A phenylalanine on a loop, the lone aromatic residue in a patch rich in lysines, marked the site where a nanobody was modelled against the bacterial cAMP receptor protein. Every structure and outcome here came from computer prediction, and none was measured.

Target sequence: MALLDGQTRSATVSALENSELFIIQRNQFLEFLKEHPEISIALMQELSKRLRSADMQIKSLSLKDAEGKVATVILQLANDIGKIRQGIVEIEKLPLQQDLANMAGTSRETISRTLHSFVKKGLIELEGSKLRIFNYEKFKNTYA

Starting nanobody: EVQLVESGGGLVQAGGSLRLSCVASGIINDDRPMAWYRQPPGNERDWVATIRGTQTFYADSVKGRFTVSRDNAKNTLYLQMNSLEPEDTATYYCWDARKDIWGQGTLVTVSS

This is the structural model for those sequences.
């Protein structure tokens, strides 16, 4: 994309073995685009795709951070007050969501959303104040 | 010991449909979540859908297009995929959440 916006490349490019690099001067490329508007449209479509992908990556990183904070608190509670029932780790009386938020260093809304995400993914179950971790080792290895 | 075997993958044109199956060698029951995940080429494995009892959950990217279901008599988990898009191209895995057991996967390729 440096050819389109005039910015210097910020990434190191590494070629492994028999690679071949083509060098295109910026002004030659811009004139080519003016002569071929269909290529300009295709480039805009690719740029839009990359922008959507970058937005999804930013969202994913933010969600992973929240999941990590909440999972850490859940694992601490499982170690401190958890019980094993038929191979499942169970926290019989989960603290209030505000208390979990304080422990995790996040908002109550984030606790609620993240716990619901864990339920949707099949990692935990919530029933009233009880929390069950269906596979403790999987949960620990995923978030610790 | 539970083993999971996926089938039903293949090549399909955009807008088409496929139905994936995951046959379990052991008993699957309503008390444990079963899920579908997918791994697009060169990417990490992403959650797609979960079923536990009568409850179903879907990732936003597939909601309204995919349906997860289960036939306990056949020990089989299904994923009905409609209105397929090229972005749905991936290897699809079924997962037993309690045992942390994965199938070997079935490849779905959606062409434009």
């Amino acid at each position: 994309m440096a050819l389109l916006d005039g910015q210097t490349r910020s990434a190191t490019v590494s070629a492994l073995e028999n690679s071949e690099l083509f060098i295109i001067q910026r002004n030659q490329f811009l004139e080519f685009l003016k002569e071929h508007p269909e290529i300009s449209i295709a480039l805009m479509q690719e740029l839009s795709k990359r922008l959507r992908s970058a937005d999804m990556q930013i969202k994913s990183l933010s969600l992973k951070d929240a999941e990590g904070k909440v999972a850490t608190v859940i694992l601490q509670l499982a170690n401190d007050i958890g019980k094993i029932r038929q191979g499942i780790v169970e926290i019989e009386k989960l603290p209030l969501q505000q208390d979990l938020a304080n422990m995790a260093g996040t908002s109550r809304e984030t606790i609620s959303r993240t716990l619901h995400s864990f339920v949707k993914k099949g990692l935990i179950e919530l029933e009233g104040s009880k929390l069950r971790i269906f596979n403790y080792e999987k949960f620990k290895n995923t978030y610790a | 010991e539970v083993q999971l075997v996926e089938s039903g993958g293949g090549l399909v044109q955009a807008g088409g449909s496929l139905r994936l199956s995951c046959v379990a060698s052991g008993i699957i029951n309503d008390d444990r979540p079963m899920a579908w995940y997918r791994q697009p080429p060169g990417n990490e494995r992403d959650w797609v859908a979960t079923i536990r009892g009568t409850q179903t959950f879907y990732a936003d990217s597939v909601k309204g297009r995919f349906t997860v279901s289960r036939d306990n008599a056949k020990n089989t988990l299904y994923l009905q995929m409609n209105s397929l898009e090229p972005e749905d191209t991936a290897t699809y895995y079924c997962w037993d959440a309690r045992k942390d057991i994965w199938g070997q996967g079935t490849l779905v390729t959606v062409s434009s």

Residues are numbered sequentially along each chain, not by an antibody scheme. The phenylalanine was the target's F134, and P33 in the binder's CDR1 rested against it and against target G122. From CDR2, T50 hydrogen-bonded to the backbone of target K120, F57 lay against the same lysine, and R52 formed a salt bridge with target E125. From CDR3, W95 covered target L123 and K138, D100 paired with K138, and R98 reached target Q86, I88 and N135. In the framework, W47 leaned on target K120 and K121, while E44 paired with target K64.

Each step made one or more swaps in the incumbent, the best design so far, and was judged against it.

Swapping D to E at position 100, in CDR3, was predicted to render the binder far less potent than the incumbent. The aspartate had lain against K138, on a target helix, and formed a salt bridge with it. With glutamate, the nanobody could not be placed reliably on the target. The charge was the same and the chain only one carbon longer, which suggests that this pairing depended on reach as well as charge.

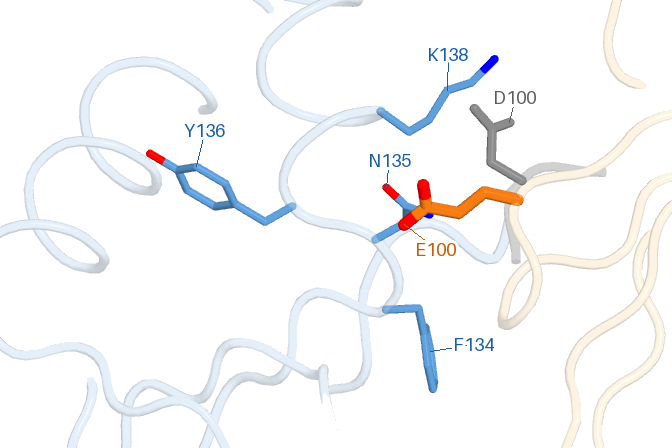
D to E at position 100, overlaid on the earlier pose near target F134, N135 and K138, with the old side chain gray, the new one orange and the target's residues blue. Each close-up shows one of several predicted models, with close polar atoms joined by dashes; the discussion ignores those that don't recur across predictions.

The next step combined F to W at position 57 with D to F at position 100, and the computed effect on affinity was strongly detrimental. Binder F57 had rested on target K120, and D100 had paired with target K138. The variant had no dependable binding mode. Phenylalanine cannot supply a salt bridge, and tryptophan needs more room than the ring it replaced, so either swap could have been responsible.

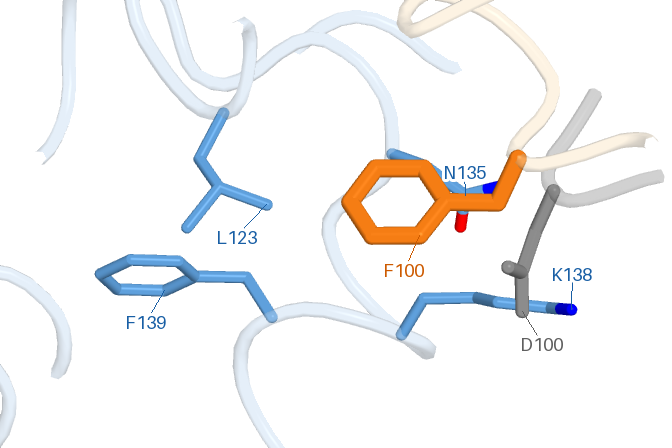
D to F at position 100, with target L123, N135, K138 and F139.

When N to S at position 29 was examined, predicted binding was essentially unaffected. Neither side chain at this CDR1 position kept up a contact with the target, so exchanging one small polar group for another probably mattered little. The incumbent stayed.

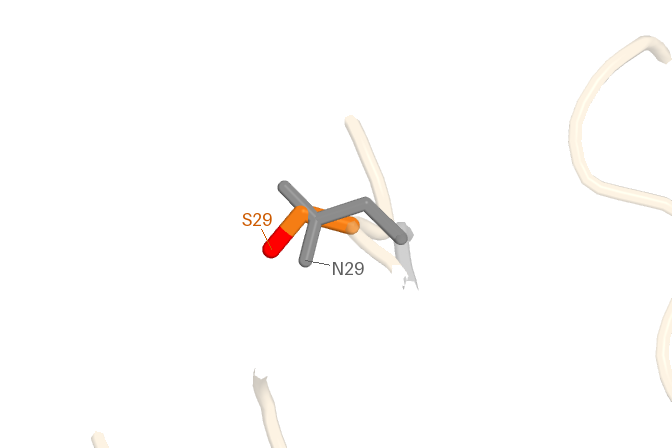
N to S at position 29, with no target residue near enough to draw.

The variant with F to M at position 57 performed far worse than the incumbent in the prediction. The CDR2 ring had lain against target K120, and methionine yielded no convincing complex. A lysine has a long hydrocarbon stem beneath its charged tip, and a flat aromatic face suits both parts. Methionine is hydrophobic but flexible, and apparently was no substitute.

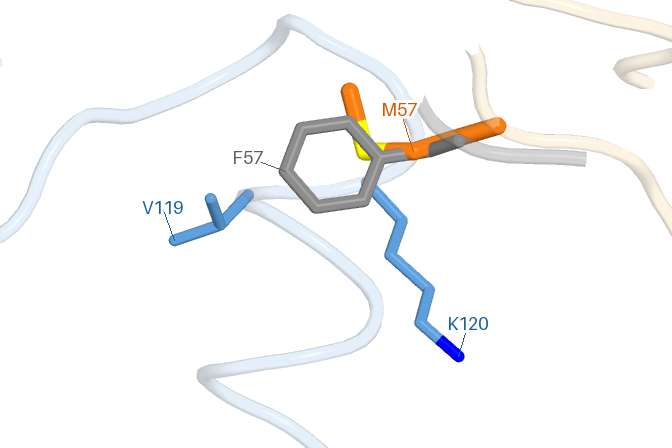
F to M at position 57, beside target V119 and K120.

Once F to W at position 57 and A to W at position 97 were in the sequence, expected affinity was much lower. Binder F57 had met target K120, while A97 in CDR3 had only grazed target G122, F134 and N135. With both enlarged, the nanobody's placement became uncertain. Crowding was a plausible cause, but it could not be assigned to either tryptophan.

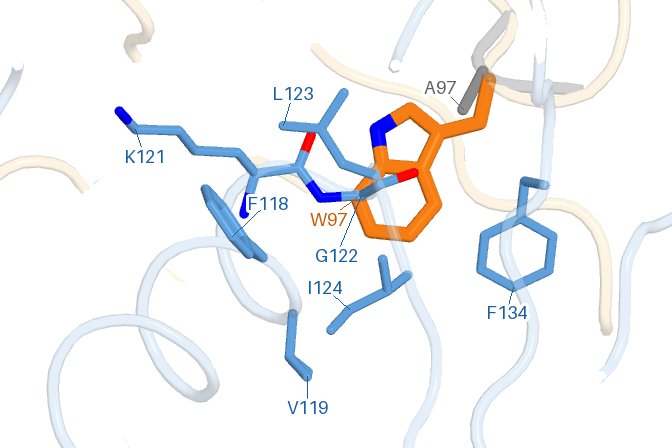
A to W at position 97, overlaid on the earlier pose near target G122, L123 and F134.

Swapping R to S at position 52 was predicted to leave the binder far less potent. The CDR2 arginine had lain along E125, on a target strand, and formed a salt bridge with it. No trustworthy arrangement emerged with serine. Short and neutral, it probably left a gap in the interface and the glutamate without a partner.

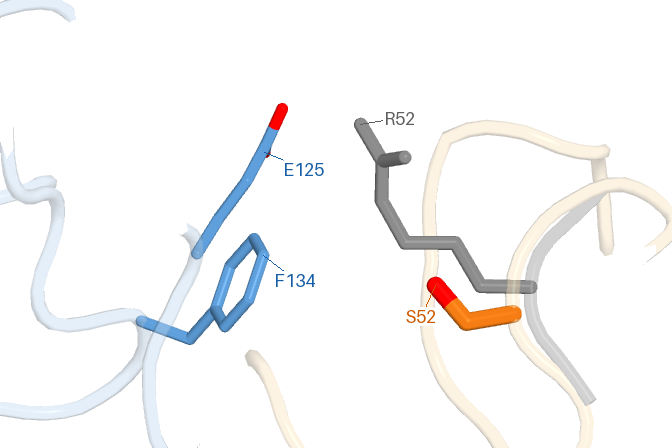
R to S at position 52, with target E125 and F134.

For F to I at position 57, the modelled effect on affinity was severely detrimental. Phenylalanine had covered target K120, whereas the isoleucine variant had no well-defined position on the target. Isoleucine branches close to the backbone and offers no flat face. As with methionine, hydrophobic character alone seemed insufficient.

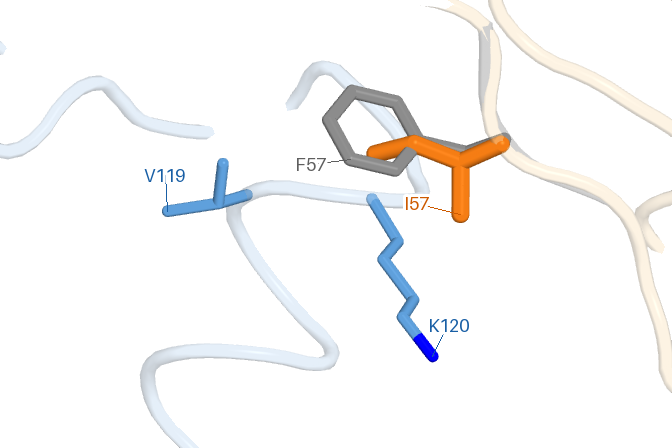
F to I at position 57, overlaid on the earlier pose beside target V119 and K120.

Here D to N at position 31 was examined together with D to H at position 100, and predicted binding was greatly diminished. Binder D31 in CDR1 had merely brushed target F134, while D100 had held the salt bridge to target K138. The new complex was too uncertain to interpret. Losing the salt bridge seemed the likelier cause, although the swaps were not tested separately.

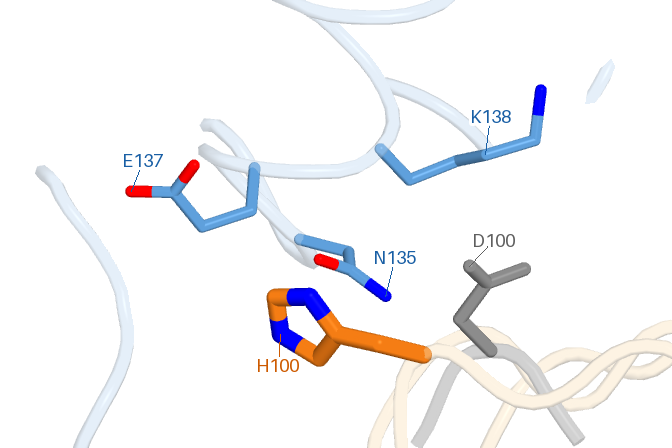
D to H at position 100, with target N135, E137 and K138.

The variant with F to E at position 57 was computed to perform far worse than the incumbent. An acid beside target K120 might in principle form a salt bridge, but no reliable complex appeared once the ring was gone. Exposed charge pairs compete with water, and the chance of one probably did not repay the loss of aromatic packing.

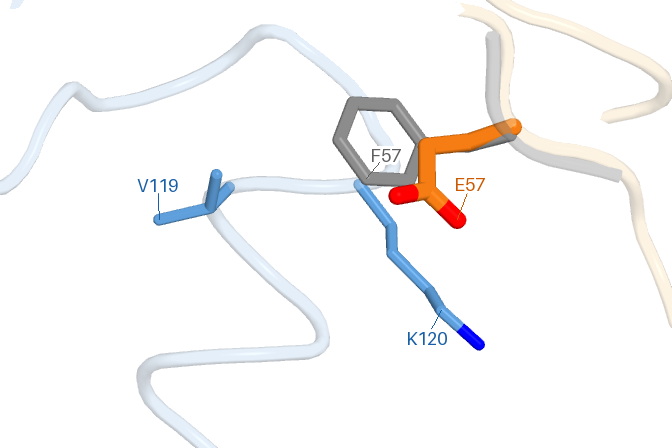
F to E at position 57, beside target V119 and K120.

With T to R at position 50 in the sequence, predicted affinity was much lower. The CDR2 threonine had hydrogen-bonded to the backbone of target K120, and the arginine variant could not be positioned with any assurance. A threonine bonded to backbone sits close to the target, so a long side chain may have lacked room. Positive charge near target K120 and K121 may have added to the difficulty.

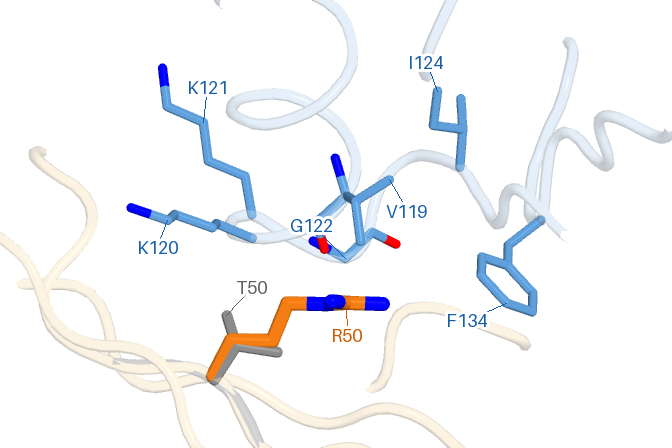
T to R at position 50, overlaid on the earlier pose near target K120, K121 and G122.

Swapping T to H at position 50 was expected to make the binder less potent than the incumbent. The nanobody adopted a different pose. In place of threonine's bond to the target K120 backbone, histidine hydrogen-bonded to target D80 and lay against D80 and I81. This too suggested that a larger residue did not fit the original arrangement, and it showed why new contacts alone are poor evidence of progress.

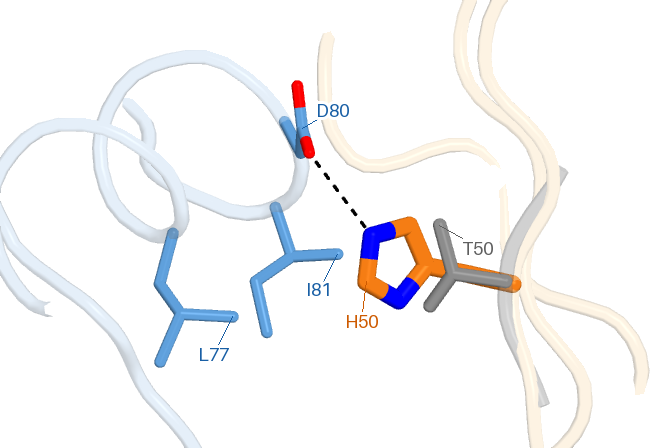
T to H at position 50, with the old binder overlaid on the variant's pose near target L77, D80 and I81.

For R to G at position 52, the computed effect on affinity was strongly detrimental. Glycine removed the whole side chain that had engaged target E125, and no credible binding mode remained. Together with serine, it suggested that this position needed a side chain large enough to reach the target.

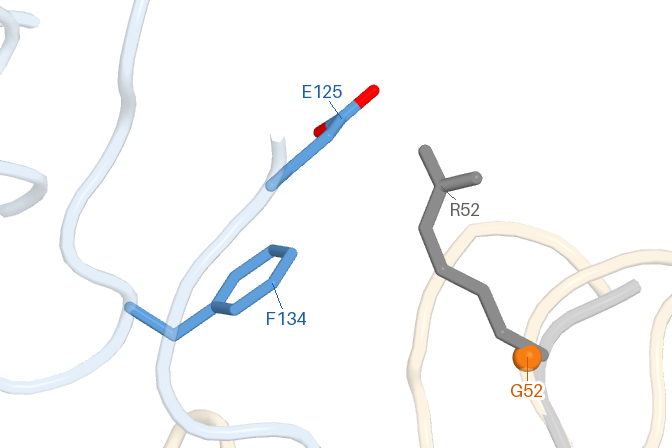
R to G at position 52, overlaid on the earlier pose near target E125 and F134.

When G to R at position 53 was examined, predicted binding was enhanced. The CDR2 glycine had made no lasting contact. The arginine came close to target R132, a like charge, and elsewhere binder E44 lost its salt bridge to target K64. Both changes looked unfavorable, so the contacts did not explain the gain. The variant became the incumbent, and R53 was carried forward.

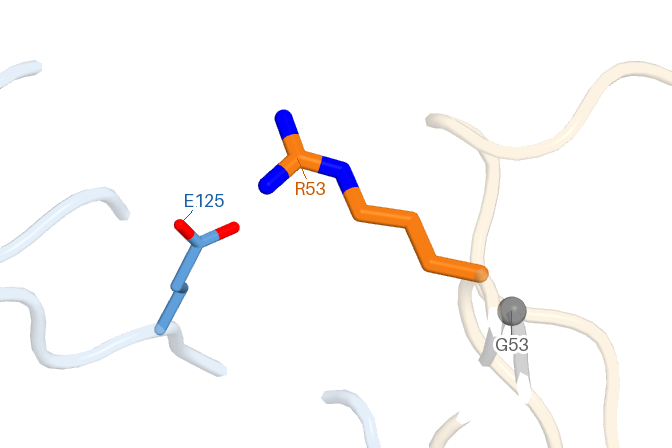
G to R at position 53, with target E125.

The variant with F to H at position 57 and D to V at position 100 performed far worse than the new incumbent in the prediction. The old residues had engaged target K120 and K138, respectively, and their replacements gave no clear docking. Histidine offers a smaller, more polar ring, and valine has no charge to pair with a lysine. Either could account for the decline.

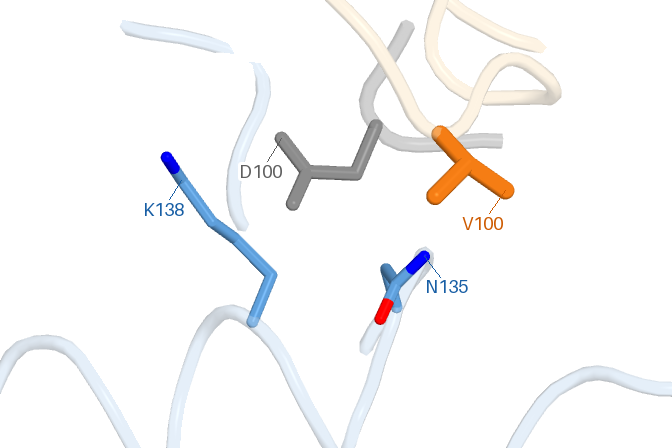
D to V at position 100, overlaid on the earlier pose near target N135 and K138.

Once R to L at position 52 and A to V at position 97 were in the sequence, predicted affinity was higher. In the incumbent, R52 had paired with target E125 and touched F134, but had also sat near the positive charge of target R132. Leucine kept the F134 contact without that repulsion, and binder R53 took over the salt bridge to E125. Valine settled against target L123, where alanine had only skimmed the nearby surface. Binder T50 also gained packing against target K121, and binder E44 paired with target K64 again.

Neighboring residues seemed to have divided the work, with one supplying hydrophobic bulk and the other charge. The serine and glycine variants had had neither that bulk nor R53 beside them. The credit could not be split between leucine and valine, and both were carried into the new incumbent.

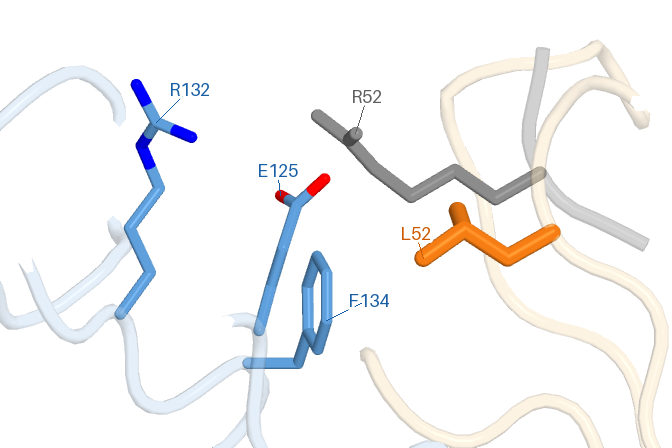
R to L at position 52, with target E125, R132 and F134.

Swapping D to E at position 31 was predicted to leave the binder about as potent as the incumbent. Both acids made only glancing contact with target F134. The salt bridge from binder E44 to target K64 disappeared without evident cost, suggesting that it contributed little. The swap was not kept.

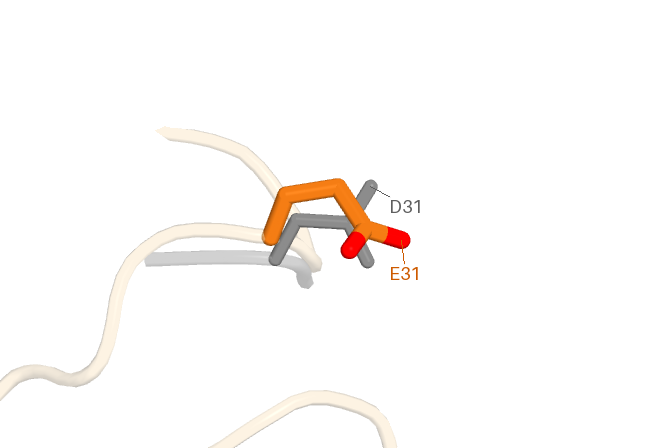
D to E at position 31, with no target residue near enough to draw.

For P to W at position 33, the modelled effect on affinity was severely detrimental. The CDR1 proline had rested on target F134, and the tryptophan variant found no dependable fit. Proline is compact and restrains its backbone, so the swap may have crowded the contact, altered the loop's shape, or both.

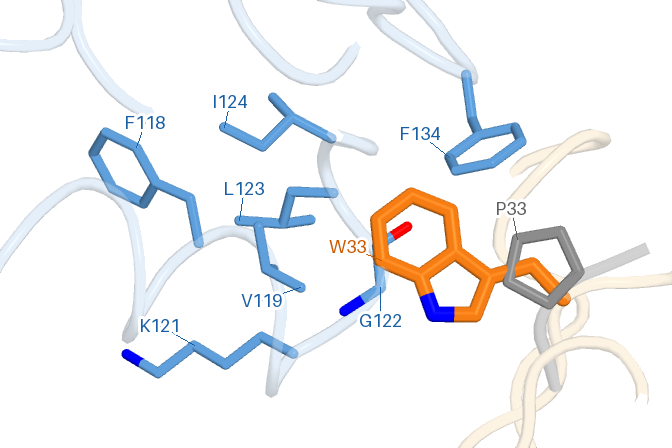
P to W at position 33, overlaid on the earlier pose near target G122, L123 and F134.

When Y to D at position 58 was examined, computed binding was about the same. Neither residue at this CDR2 position engaged the target consistently. Binder K63 no longer sat close to the like charge of target K120, but that brought no apparent benefit, and the incumbent stayed.

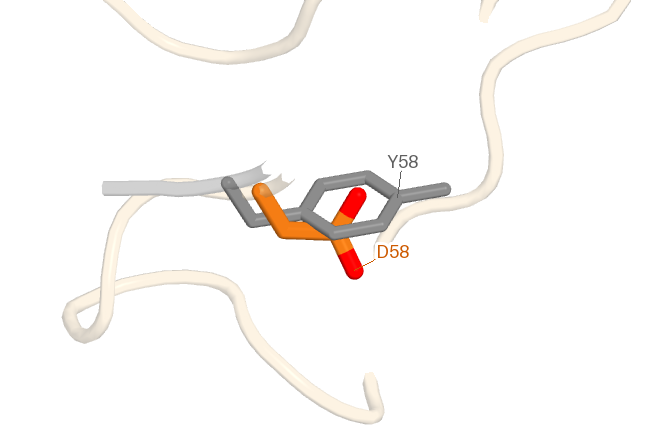
Y to D at position 58, with no target residue near enough to draw.

The best design overall carried G to R at position 53, R to L at position 52 and A to V at position 97. It was predicted to bind far better than the starting nanobody, with moderate confidence in the modelled interface.

Final nanobody: EVQLVESGGGLVQAGGSLRLSCVASGIINDDRPMAWYRQPPGNERDWVATILRTQTFYADSVKGRFTVSRDNAKNTLYLQMNSLEPEDTATYYCWDVRKDIWGQGTLVTVSS

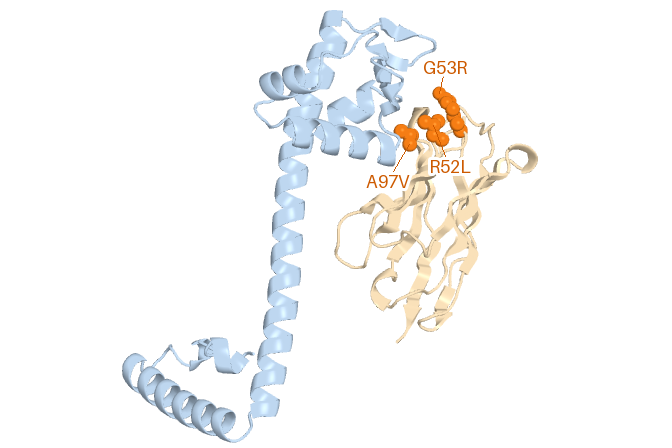
The whole final complex, with the target pale blue, the binder pale orange and the side chains that differ from the start as orange spheres.

Taken together, the predictions favored a binder that met this target's lysines with aromatic faces and a well-placed acid. That meant binder W47 and F57 against target K120, and binder W95 and D100 against target K138. Methionine, isoleucine and glutamate were each poor replacements at position 57, as was even the conservative glutamate at position 100. Binder W47, W95 and R98 kept their contacts but were never varied, so their importance remained untested.

Close to the target's surface, the predictions favored compact residues: threonine at binder position 50 to bond with the backbone, and proline at position 33 against target F134. They also favored leucine at position 52 and valine at position 97 as a pair, covering target F134 and L123, with arginine at position 53 serving target E125. Swaps at binder positions 29, 31 and 58 made little difference when tried alone. The changes to avoid, by these predictions, were adding bulk at positions 33 or 50, shrinking position 52 to a tiny residue, and giving up either F57 or D100.